Reshaping a Helical Minibinder Against HypA

A tryptophan near the start of the target chain marks this site, which also holds several phenylalanines and many glutamates. The target is the hydrogenase maturation factor HypA from the TACK group of archaea, and the binder is an 80-residue minibinder. All structures and outcomes here are computed, not measured.

Target sequence: MHEWALAESIVLGVAEYVKGVGGSAAKRVVVSLGELQAIDKEVFEFALKELVRESPVKIGEIELIDEEAKFRCRLCGYVWRLKDVNLSEEVREAIHFVPEVVHTFLKCPKCGSRDYEVVSGRGVKVVSVEVIKDG

Starting binder: DEEEEKEMLRIIKELKEKKKKAFIQLFKAKRSGDKEALLSLYDEFTDFLDEMLEKVGDEFPPLIELIYSNLYYVKEFVAR

Here is the predicted structure of the unmutated complex.
């Protein structure tokens, strides 16, 4: 999923929601961004800022919050976070940009299995919209 | 293989940096209505992506998928 398409979907979705509840503007929007969403955060923030300027509904503030990446080993059941492992910055950046490479660099810290699943960190969601109503 | 991993990481870094620059430039050109700049940037970025496809070959399937996704995305972005 590309940064501008996702940002466009968010801005348009917020605008539709505001109109649907009879509002005139969104004062504050909170968006959750997963660690493993394959999104350059800087590019995504740029796209959001530019698309807000074009929005049919005024949007005052967009706050991005992080959703941590978590894994569960299918062999032994151990659950860990991406931050719980010792990885070089270069590898961390690669995983954030191309999450599919995670299995090349990451094993279950408890049993060493490469057979694990992602249980969180892939979401991009509008968590809340604070609507302004005229009257 | 350590040498393959280093090559993959190098390619990922190059893709990330070029995509970041290209995306910002394309977006600004689209917003300003500068169609000539938009098409020039589109050609430059797609040429880069084609070069990266040749470089990746069959060796890194996730990178192949990423490059095709970007080719599709930039085409849709420019067309709209």
């Amino acid at each position: 999923m590309h940064e501008w398409a996702l940002a466009e979907s968010i801005v348009l979705g917020v605008a539709e929601y505001v109109k649907g509840v009879g509002g005139s503007a969104a004062k504050r929007v909170v968006v959750s961004l997963g660690e493993l969403q394959a999104i350059d955060k800087e590019v995504f923030e740029f796209a959001l800022k530019e698309l807000v300027r074009e929005s049919p509904v005024k949007i005052g503030e967009i706050e991005l919050i992080d959703e941590e990446a978590k894994f569960r080993c299918r062999l032994c059941g151990y659950v860990w976070r991406l931050k719980d492992v010792n990885l070089s910055e270069e590898v961390r950046e690669a995983i954030h940009f191309v999450p599919e490479v995670v299995h090349t660099f990451l094993k279950c810290p408890k049993c060493g299995s490469r057979d694990y699943e992602v249980v969180s960190g892939r979401g991009v969601k509008v968590v809340s919209v604070e609507v302004i109503k005229d009257g | 293989d350590e040498e393959e991993e280093k090559e993959m990481l190098r390619i990922i870094k190059e893709l990330k940096e070029k995509k970041k620059k290209a995306f910002i430039q394309l977006f600004k050109a689209k917003r300003s209505g500068d169609k000539e700049a938009l098409l020039s940037l589109y050609d430059e970025f797609t040429d880069f992506l084609d070069e990266m496809l040749e470089k990746v070959g069959d060796e890194f399937p996730p990178l192949i998928e990423l490059i095709y996704s970007n080719l599709y995305y930039v085409k849709e972005f420019v067309a709209r």

The binder starts with its first helix across the site and its third helix contributing at the side. Each trial makes swaps in the working design, the best so far, and is compared with it.

1. Q: What does L9A+F23K do to predicted binding?

A: It impairs it greatly. In the starting binder, Leu9 rests on target Glu90, Val91 and Phe105, and Phe23 on target Trp4, Val43 and Ala47. With both hydrophobic side chains gone, no reliable binding arrangement emerges. The starting binder remains the working design.

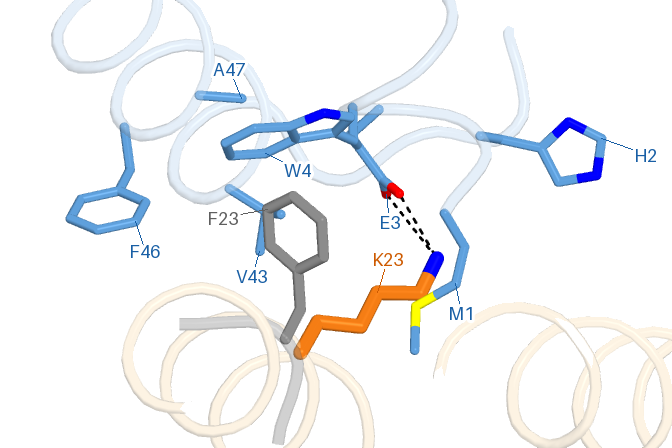
F23K near target Trp4, Val43 and Ala47, with the old side chain gray, the new one orange and target residues blue. Only one of the repeated predictions is pictured each time, with dashes for its possible hydrogen bonds; the text follows the consensus of the predictions, so the two can differ.

2. Q: May I ask whether L9V+K16M+F27T is bad news for binding?

A: Yes, the prediction is weaker binding. The shorter Val9 keeps only target Glu90, while Met16 touches target Phe97 as lysine did. Thr27 keeps target Phe46 and finds Trp4, but loses Glu50 and Leu51. Thinner hydrophobic coverage may be the cost, and the swaps are dropped.

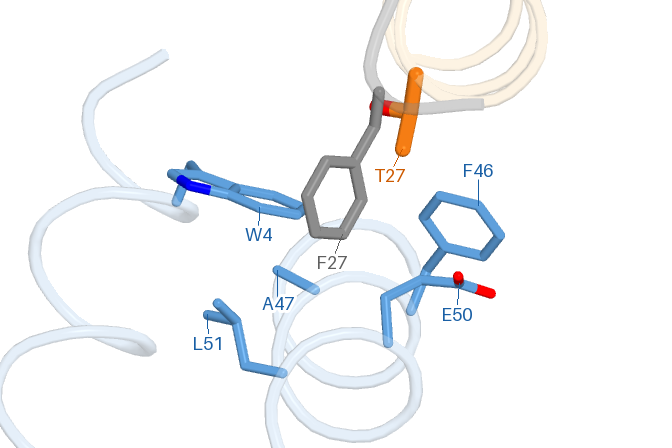
F27T with target Trp4, Phe46, Glu50 and Leu51.

3. Q: Does F27E+F77L reduce binding?

A: No, predicted binding holds. Glu27 exchanges target Phe46, Glu50 and Leu51 for Trp4, while Leu77, in the third helix, loses Trp4. The contacts do not explain why this costs so little, but neither phenylalanine appears essential here. The working design stands.

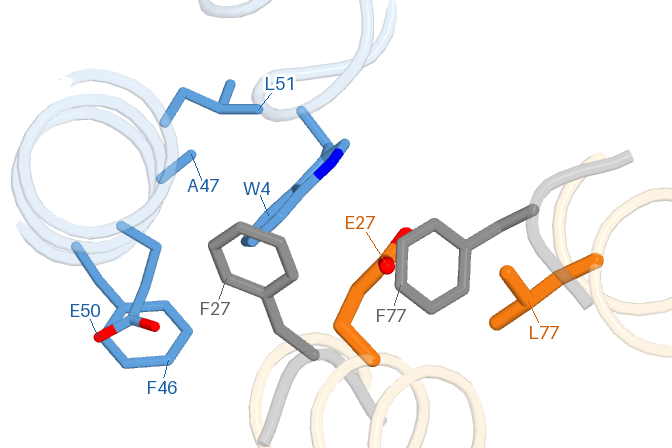
F27E and F77L with target Trp4, Phe46 and Glu50.

4. Q: K28I+R31Y+Y73K: good idea or bad idea?

A: Bad idea; modelled binding drops. Ile28 still meets target Phe46, and position 73 still only grazes the target's N terminus. Neutral Tyr31 touches target Glu54 but cannot make arginine's salt bridges to Glu50 and Glu54. That may contribute, as may binder Phe23 slipping off target Trp4 and Val43. Nothing is kept.

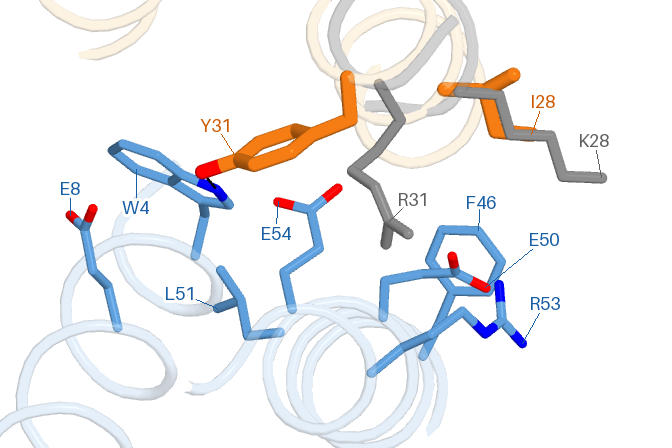
R31Y and K28I with target Phe46, Glu50 and Glu54.

5. Q: Is K16M+L66K+F77H a better, worse or equivalent binder?

A: Worse, by prediction. Met16 stays on target Phe97, Lys66 leaves that ring for a salt bridge with target Glu100, and His77 loses target Trp4. Binder Ile12 and Lys19 also leave Phe97, so the new bridge may not repay the lost aromatic packing. The set is discarded.

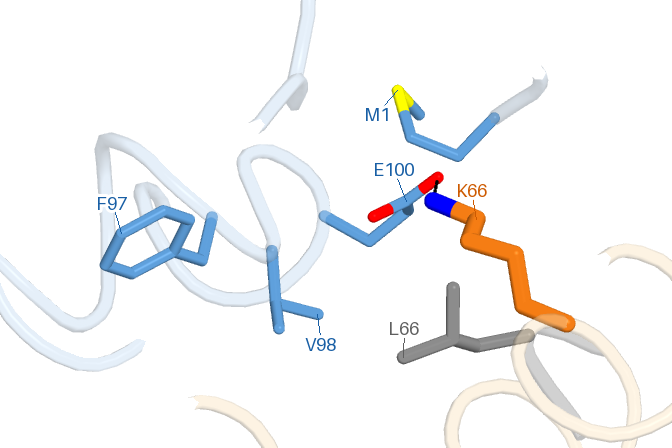
L66K with target Phe97, Val98 and Glu100.

6. Q: What does E5Y+F27K do to binding?

A: It impairs it in the model. Tyr5 keeps target Phe105 but loses Thr104, and Lys27 holds none of phenylalanine's contacts. The binder shifts, trading salt bridges to target Glu3 and Glu42 for others to Asp40 and Glu93. Since glutamate at 27 was tolerated, losing the ring is probably not the whole explanation. Neither swap stays.

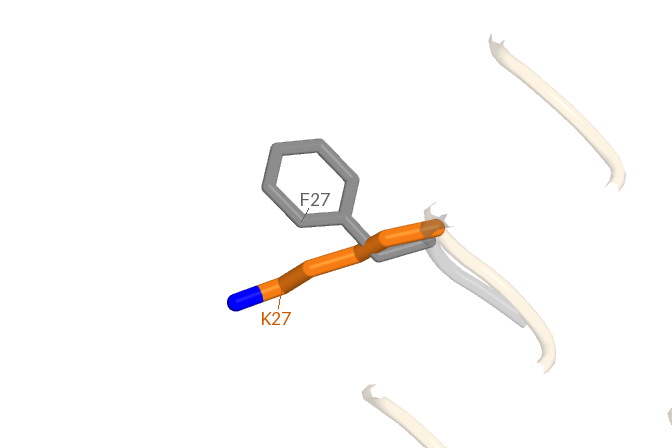
F27K, with the old binder laid onto the new pose and no target residue close enough to draw.

7. Q: Would M8D+Y73Q+F77L be bad news for binding?

A: Yes, binding is expected to weaken. Gln73 gains a hydrogen bond to target His2, but Asp8 loses target Phe105 and Leu77 again loses Trp4. F77L was tolerated in trial 3, so a likelier culprit is the short, charged aspartate where methionine covered a ring. The working design is unchanged.

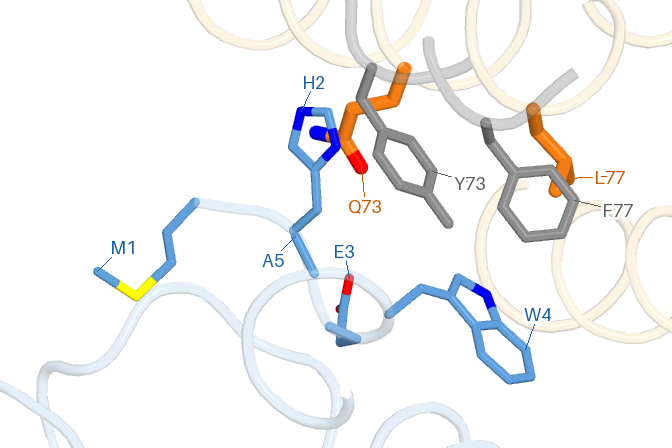
Y73Q and F77L with target His2 and Trp4.

8. Q: Does K16I+K20Y+F23I reduce binding?

A: Yes, the predicted affinity falls. Ile16 adds target Glu93 to its Phe97 contact. Tyr20 still touches target Glu42 and Val43 but forfeits the Glu42 salt bridge, while Ile23 keeps Val43 and trades Trp4 and Ala47 for Met1. Either loss could matter, and the swaps are set aside.

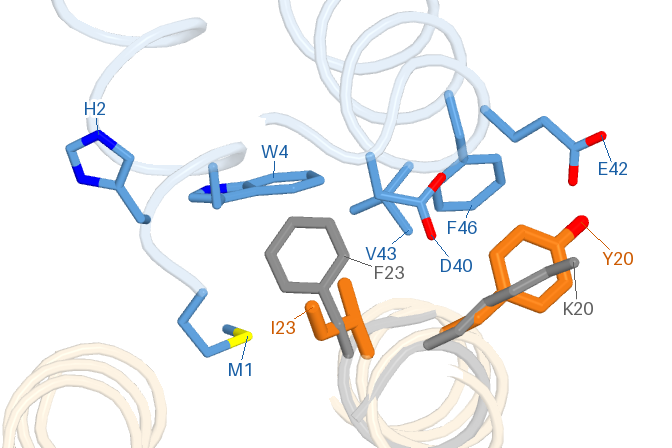
F23I and K20Y with target Met1, Trp4, Glu42 and Val43.

9. Q: How about K16R+K75E, good idea or bad?

A: Good idea; predicted affinity rises. Arg16 keeps lysine's contact with target Phe97 and adds a salt bridge to Glu93. Arginine's long arm and broad charged tip suit a ring beside an acid. Position 75 has no lasting target contact either way, so Arg16 is the plausible, though unisolated, cause. Both swaps enter the working design.

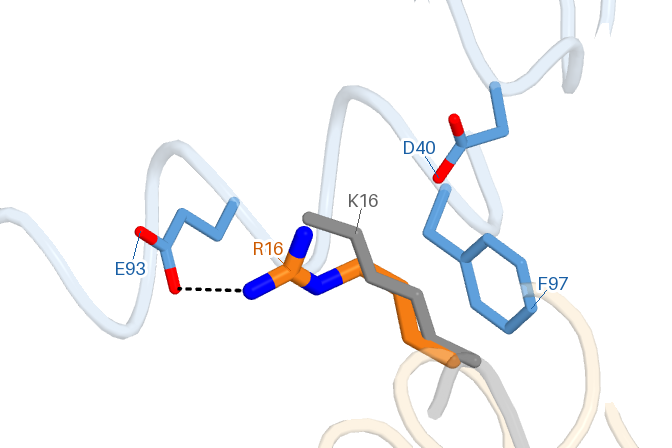
K16R with target Glu93 and Phe97.

10. Q: How does I24L+F27M+L66K rate: better, worse or equivalent?

A: Better, as modelled. Leu24 settles against target Glu42, Val43 and Phe46, where isoleucine made only glancing contact. Flexible Met27 adds target Met1 and Ala47 to the Trp4, Val43 and Phe46 that phenylalanine touches in the working design. Lys66, unlike in trial 5, stays on target Phe97, adding Val98 and a hydrogen bond to the Phe97 backbone. Fuller packing probably helps, and all three are carried forward.

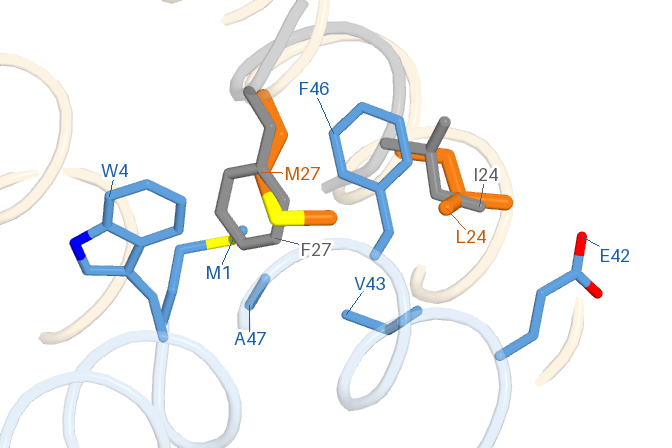
F27M and I24L with target Met1, Trp4, Val43 and Phe46.

11. Q: What does K19H+K30Y+Y73E do to binding?

A: It sharply impairs predicted binding. His19 touches target Phe97 but loses lysine's salt bridge to Glu3. Position 30 stays clear of the target. Glu73 still touches target Met1, without tyrosine's backbone hydrogen bond to it or contact with His2. The hold on the target's N terminus seems to loosen, and none is adopted.

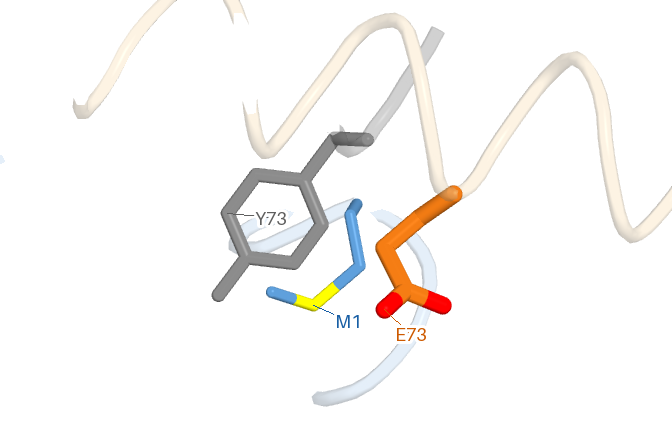
Y73E with target Met1, the old binder laid onto the new pose.

12. Q: May I ask if N70L+Y73E+V74A is bad news?

A: No, it is very good news, with a large predicted gain. This time Glu73 preserves the backbone hydrogen bond with target Met1 and bonds to the backbone of His2, despite the nearby negative charge of target Glu3. Leu70 newly brushes target Phe97, Ala74 gives up a faint Met1 contact, and binder Arg31 gains a salt bridge to target Glu54. Binder Lys19, absent in trial 11, may help offset the neighboring acids. No single swap can claim the gain, and all three join the working design.

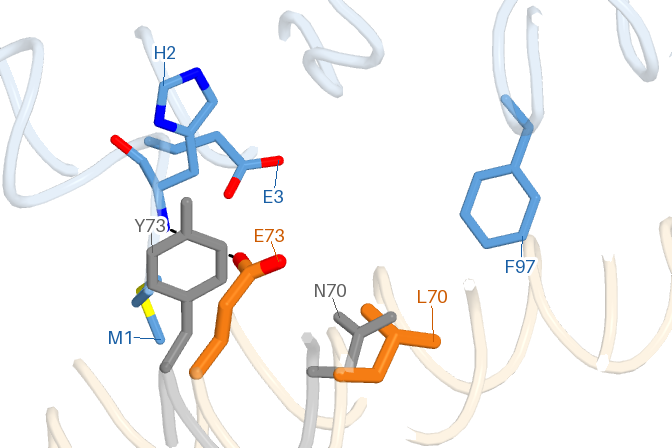
Y73E and N70L with target Met1, His2, Glu3 and Phe97.

13. Q: Does F23W+F77I reduce binding?

A: Yes, heavily, according to the prediction. Trp23 keeps target Met1 and Val43 and adds a hydrogen bond to Glu3, but Ile77 keeps only Met1, losing target Trp4. Binder Glu73 also loses its backbone bond to Met1. The bulkier ring may crowd this corner. Both swaps are dropped.

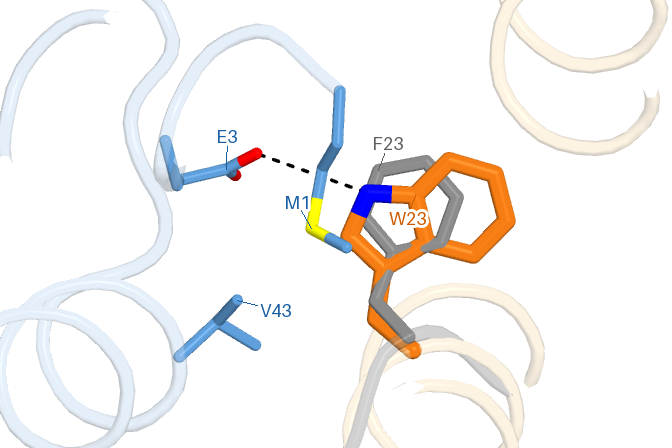
F23W with target Met1, Glu3 and Val43.

14. Q: K19H+A22S+K30Y: good idea or bad idea?

A: Bad idea; computed binding drops. His19 stays on target Phe97 but reduces the Glu3 salt bridge to a hydrogen bond. Position 22 remains out of contact, and Tyr30 newly reaches target Trp4. Both trials with the mostly neutral histidine lose ground, suggesting that position 19 needs its positive charge. The working design stays.

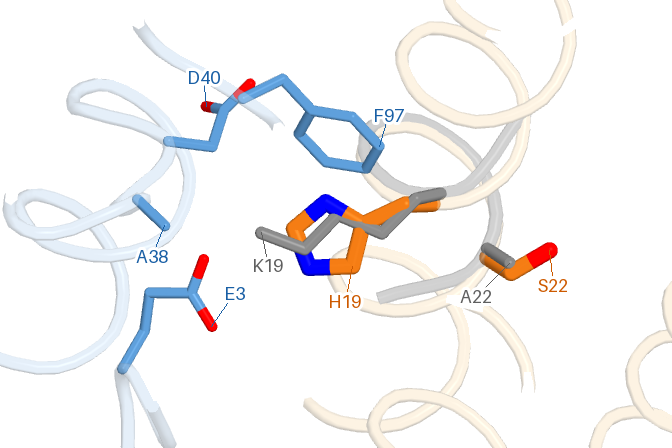
K19H and A22S with target Glu3, Asp40 and Phe97.

15. Q: Is L15I+K30Y better, worse or equivalent?

A: About equivalent in the model. Ile15 meets target Phe97 just as leucine does, and Tyr30 reaches target Trp4, while binder Met8 loses target Thr104. The two similar branched side chains seem interchangeable, and neither swap is kept.

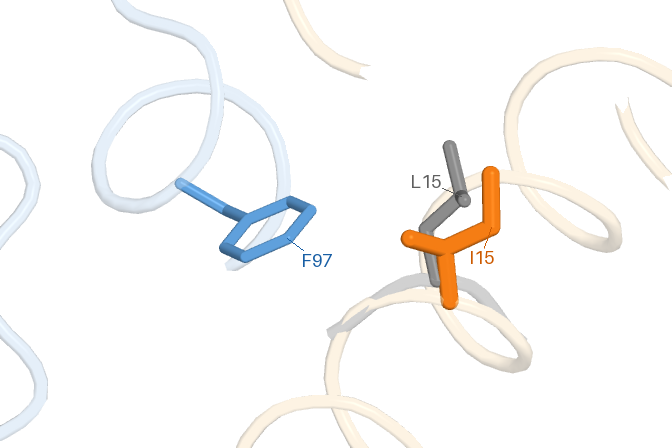
L15I with target Phe97.

16. Q: What does K30Y+R31V+R80Q do to binding?

A: It leaves predicted binding essentially unchanged. Val31 keeps target Trp4 and Glu50 but loses the salt bridges to Glu50 and Glu54. Gln80, at the binder's tip, loses one to target Glu8. These bridges may be worth little, or Tyr30's added contact with Trp4 may compensate. Either way, the lost bridges alone may not explain trial 4. The swaps are not retained.

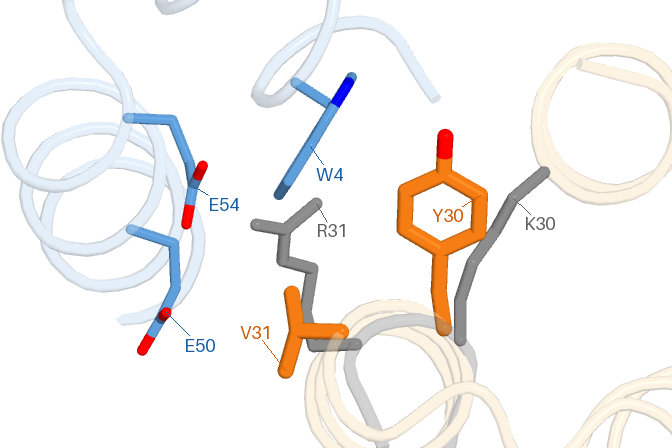
R31V and K30Y with target Trp4, Glu50 and Glu54.

17. Q: Would K30Y+S69R+V78A be bad news for binding?

A: No, the prediction is neither good nor bad. Tyr30 again finds target Trp4, while positions 69 and 78 in the third helix make no stable target contact before or after, which probably explains their tolerance. The working design carries on.

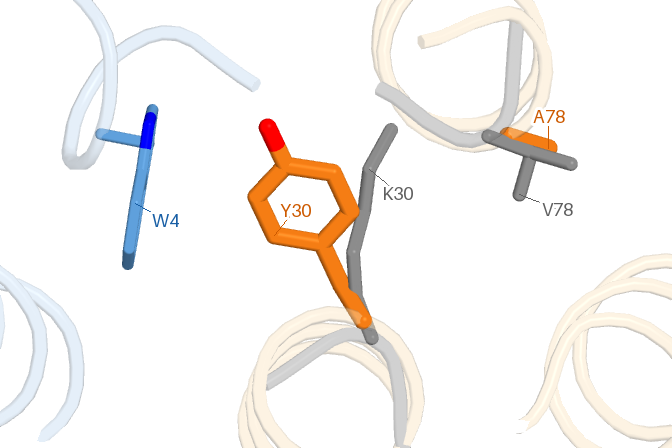
K30Y and V78A with target Trp4.

18. Q: Does K30Y+D50R reduce binding?

A: No, modelled binding holds. The charge reversal at binder position 50, in the second helix, has no target contact to alter. Tyr30 once more leans on target Trp4 with no evident benefit, so an extra contact need not mean a better design. Neither swap is adopted.

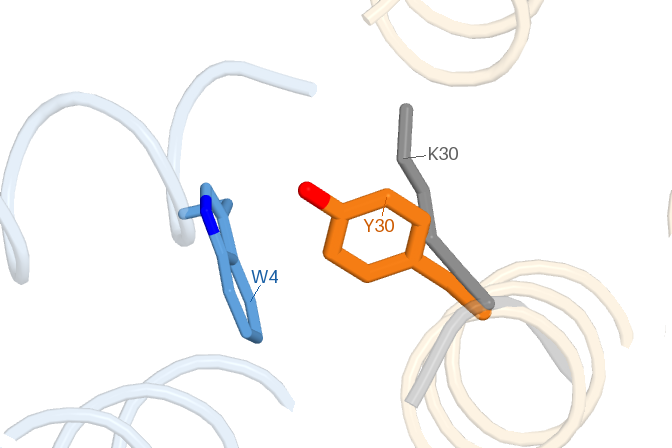
K30Y with target Trp4.

The best design comes from trial 12 and carries K16R+I24L+F27M+L66K+N70L+Y73E+V74A+K75E. It is predicted to bind far better than the starting binder, with a confidently modelled interface.

Final binder: DEEEEKEMLRIIKELREKKKKAFLQLMKAKRSGDKEALLSLYDEFTDFLDEMLEKVGDEFPPLIEKIYSLLYEAEEFVAR

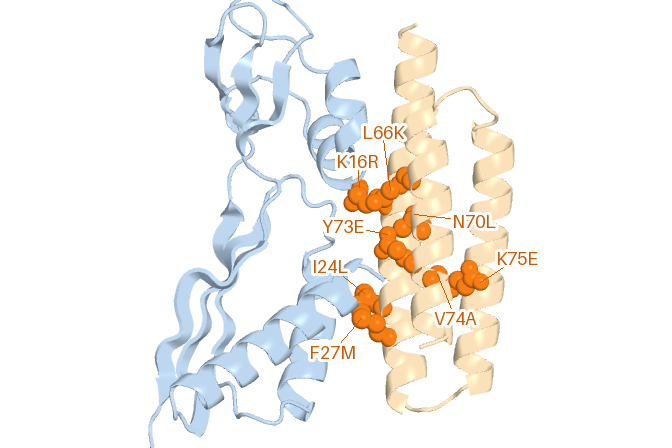
The whole final complex, with the target pale blue, the binder pale orange and side chains that differ from the start as orange spheres.

For this target, the predictions favor a first helix that covers two hydrophobic patches. At one end, binder Met8, Leu9 and Ile12 cover target Val91, Ala94, Val101 and Phe105. At the other, binder Phe23, Leu24 and Met27 fit around target Met1, Trp4, Val43 and Phe46. Between them, they favor long positive side chains, with binder Arg16, Lys19 and Lys20 pairing with target Glu93, Glu3 and Asp40/Glu42, respectively. From the third helix, Lys66 holds target Phe97, Glu73 bonds to the target's N-terminal backbone, and Phe77 covers Met1 and Trp4.

Since swaps always come in groups, the warnings are inferences. The predictions argue against aspartate at binder position 8, shrinking Leu9, removing the charge at 19 or 20, and replacing Phe23 with lysine, isoleucine or tryptophan. They show little to gain from tyrosine at 30 or from the outlying swaps at 50, 69 and 78.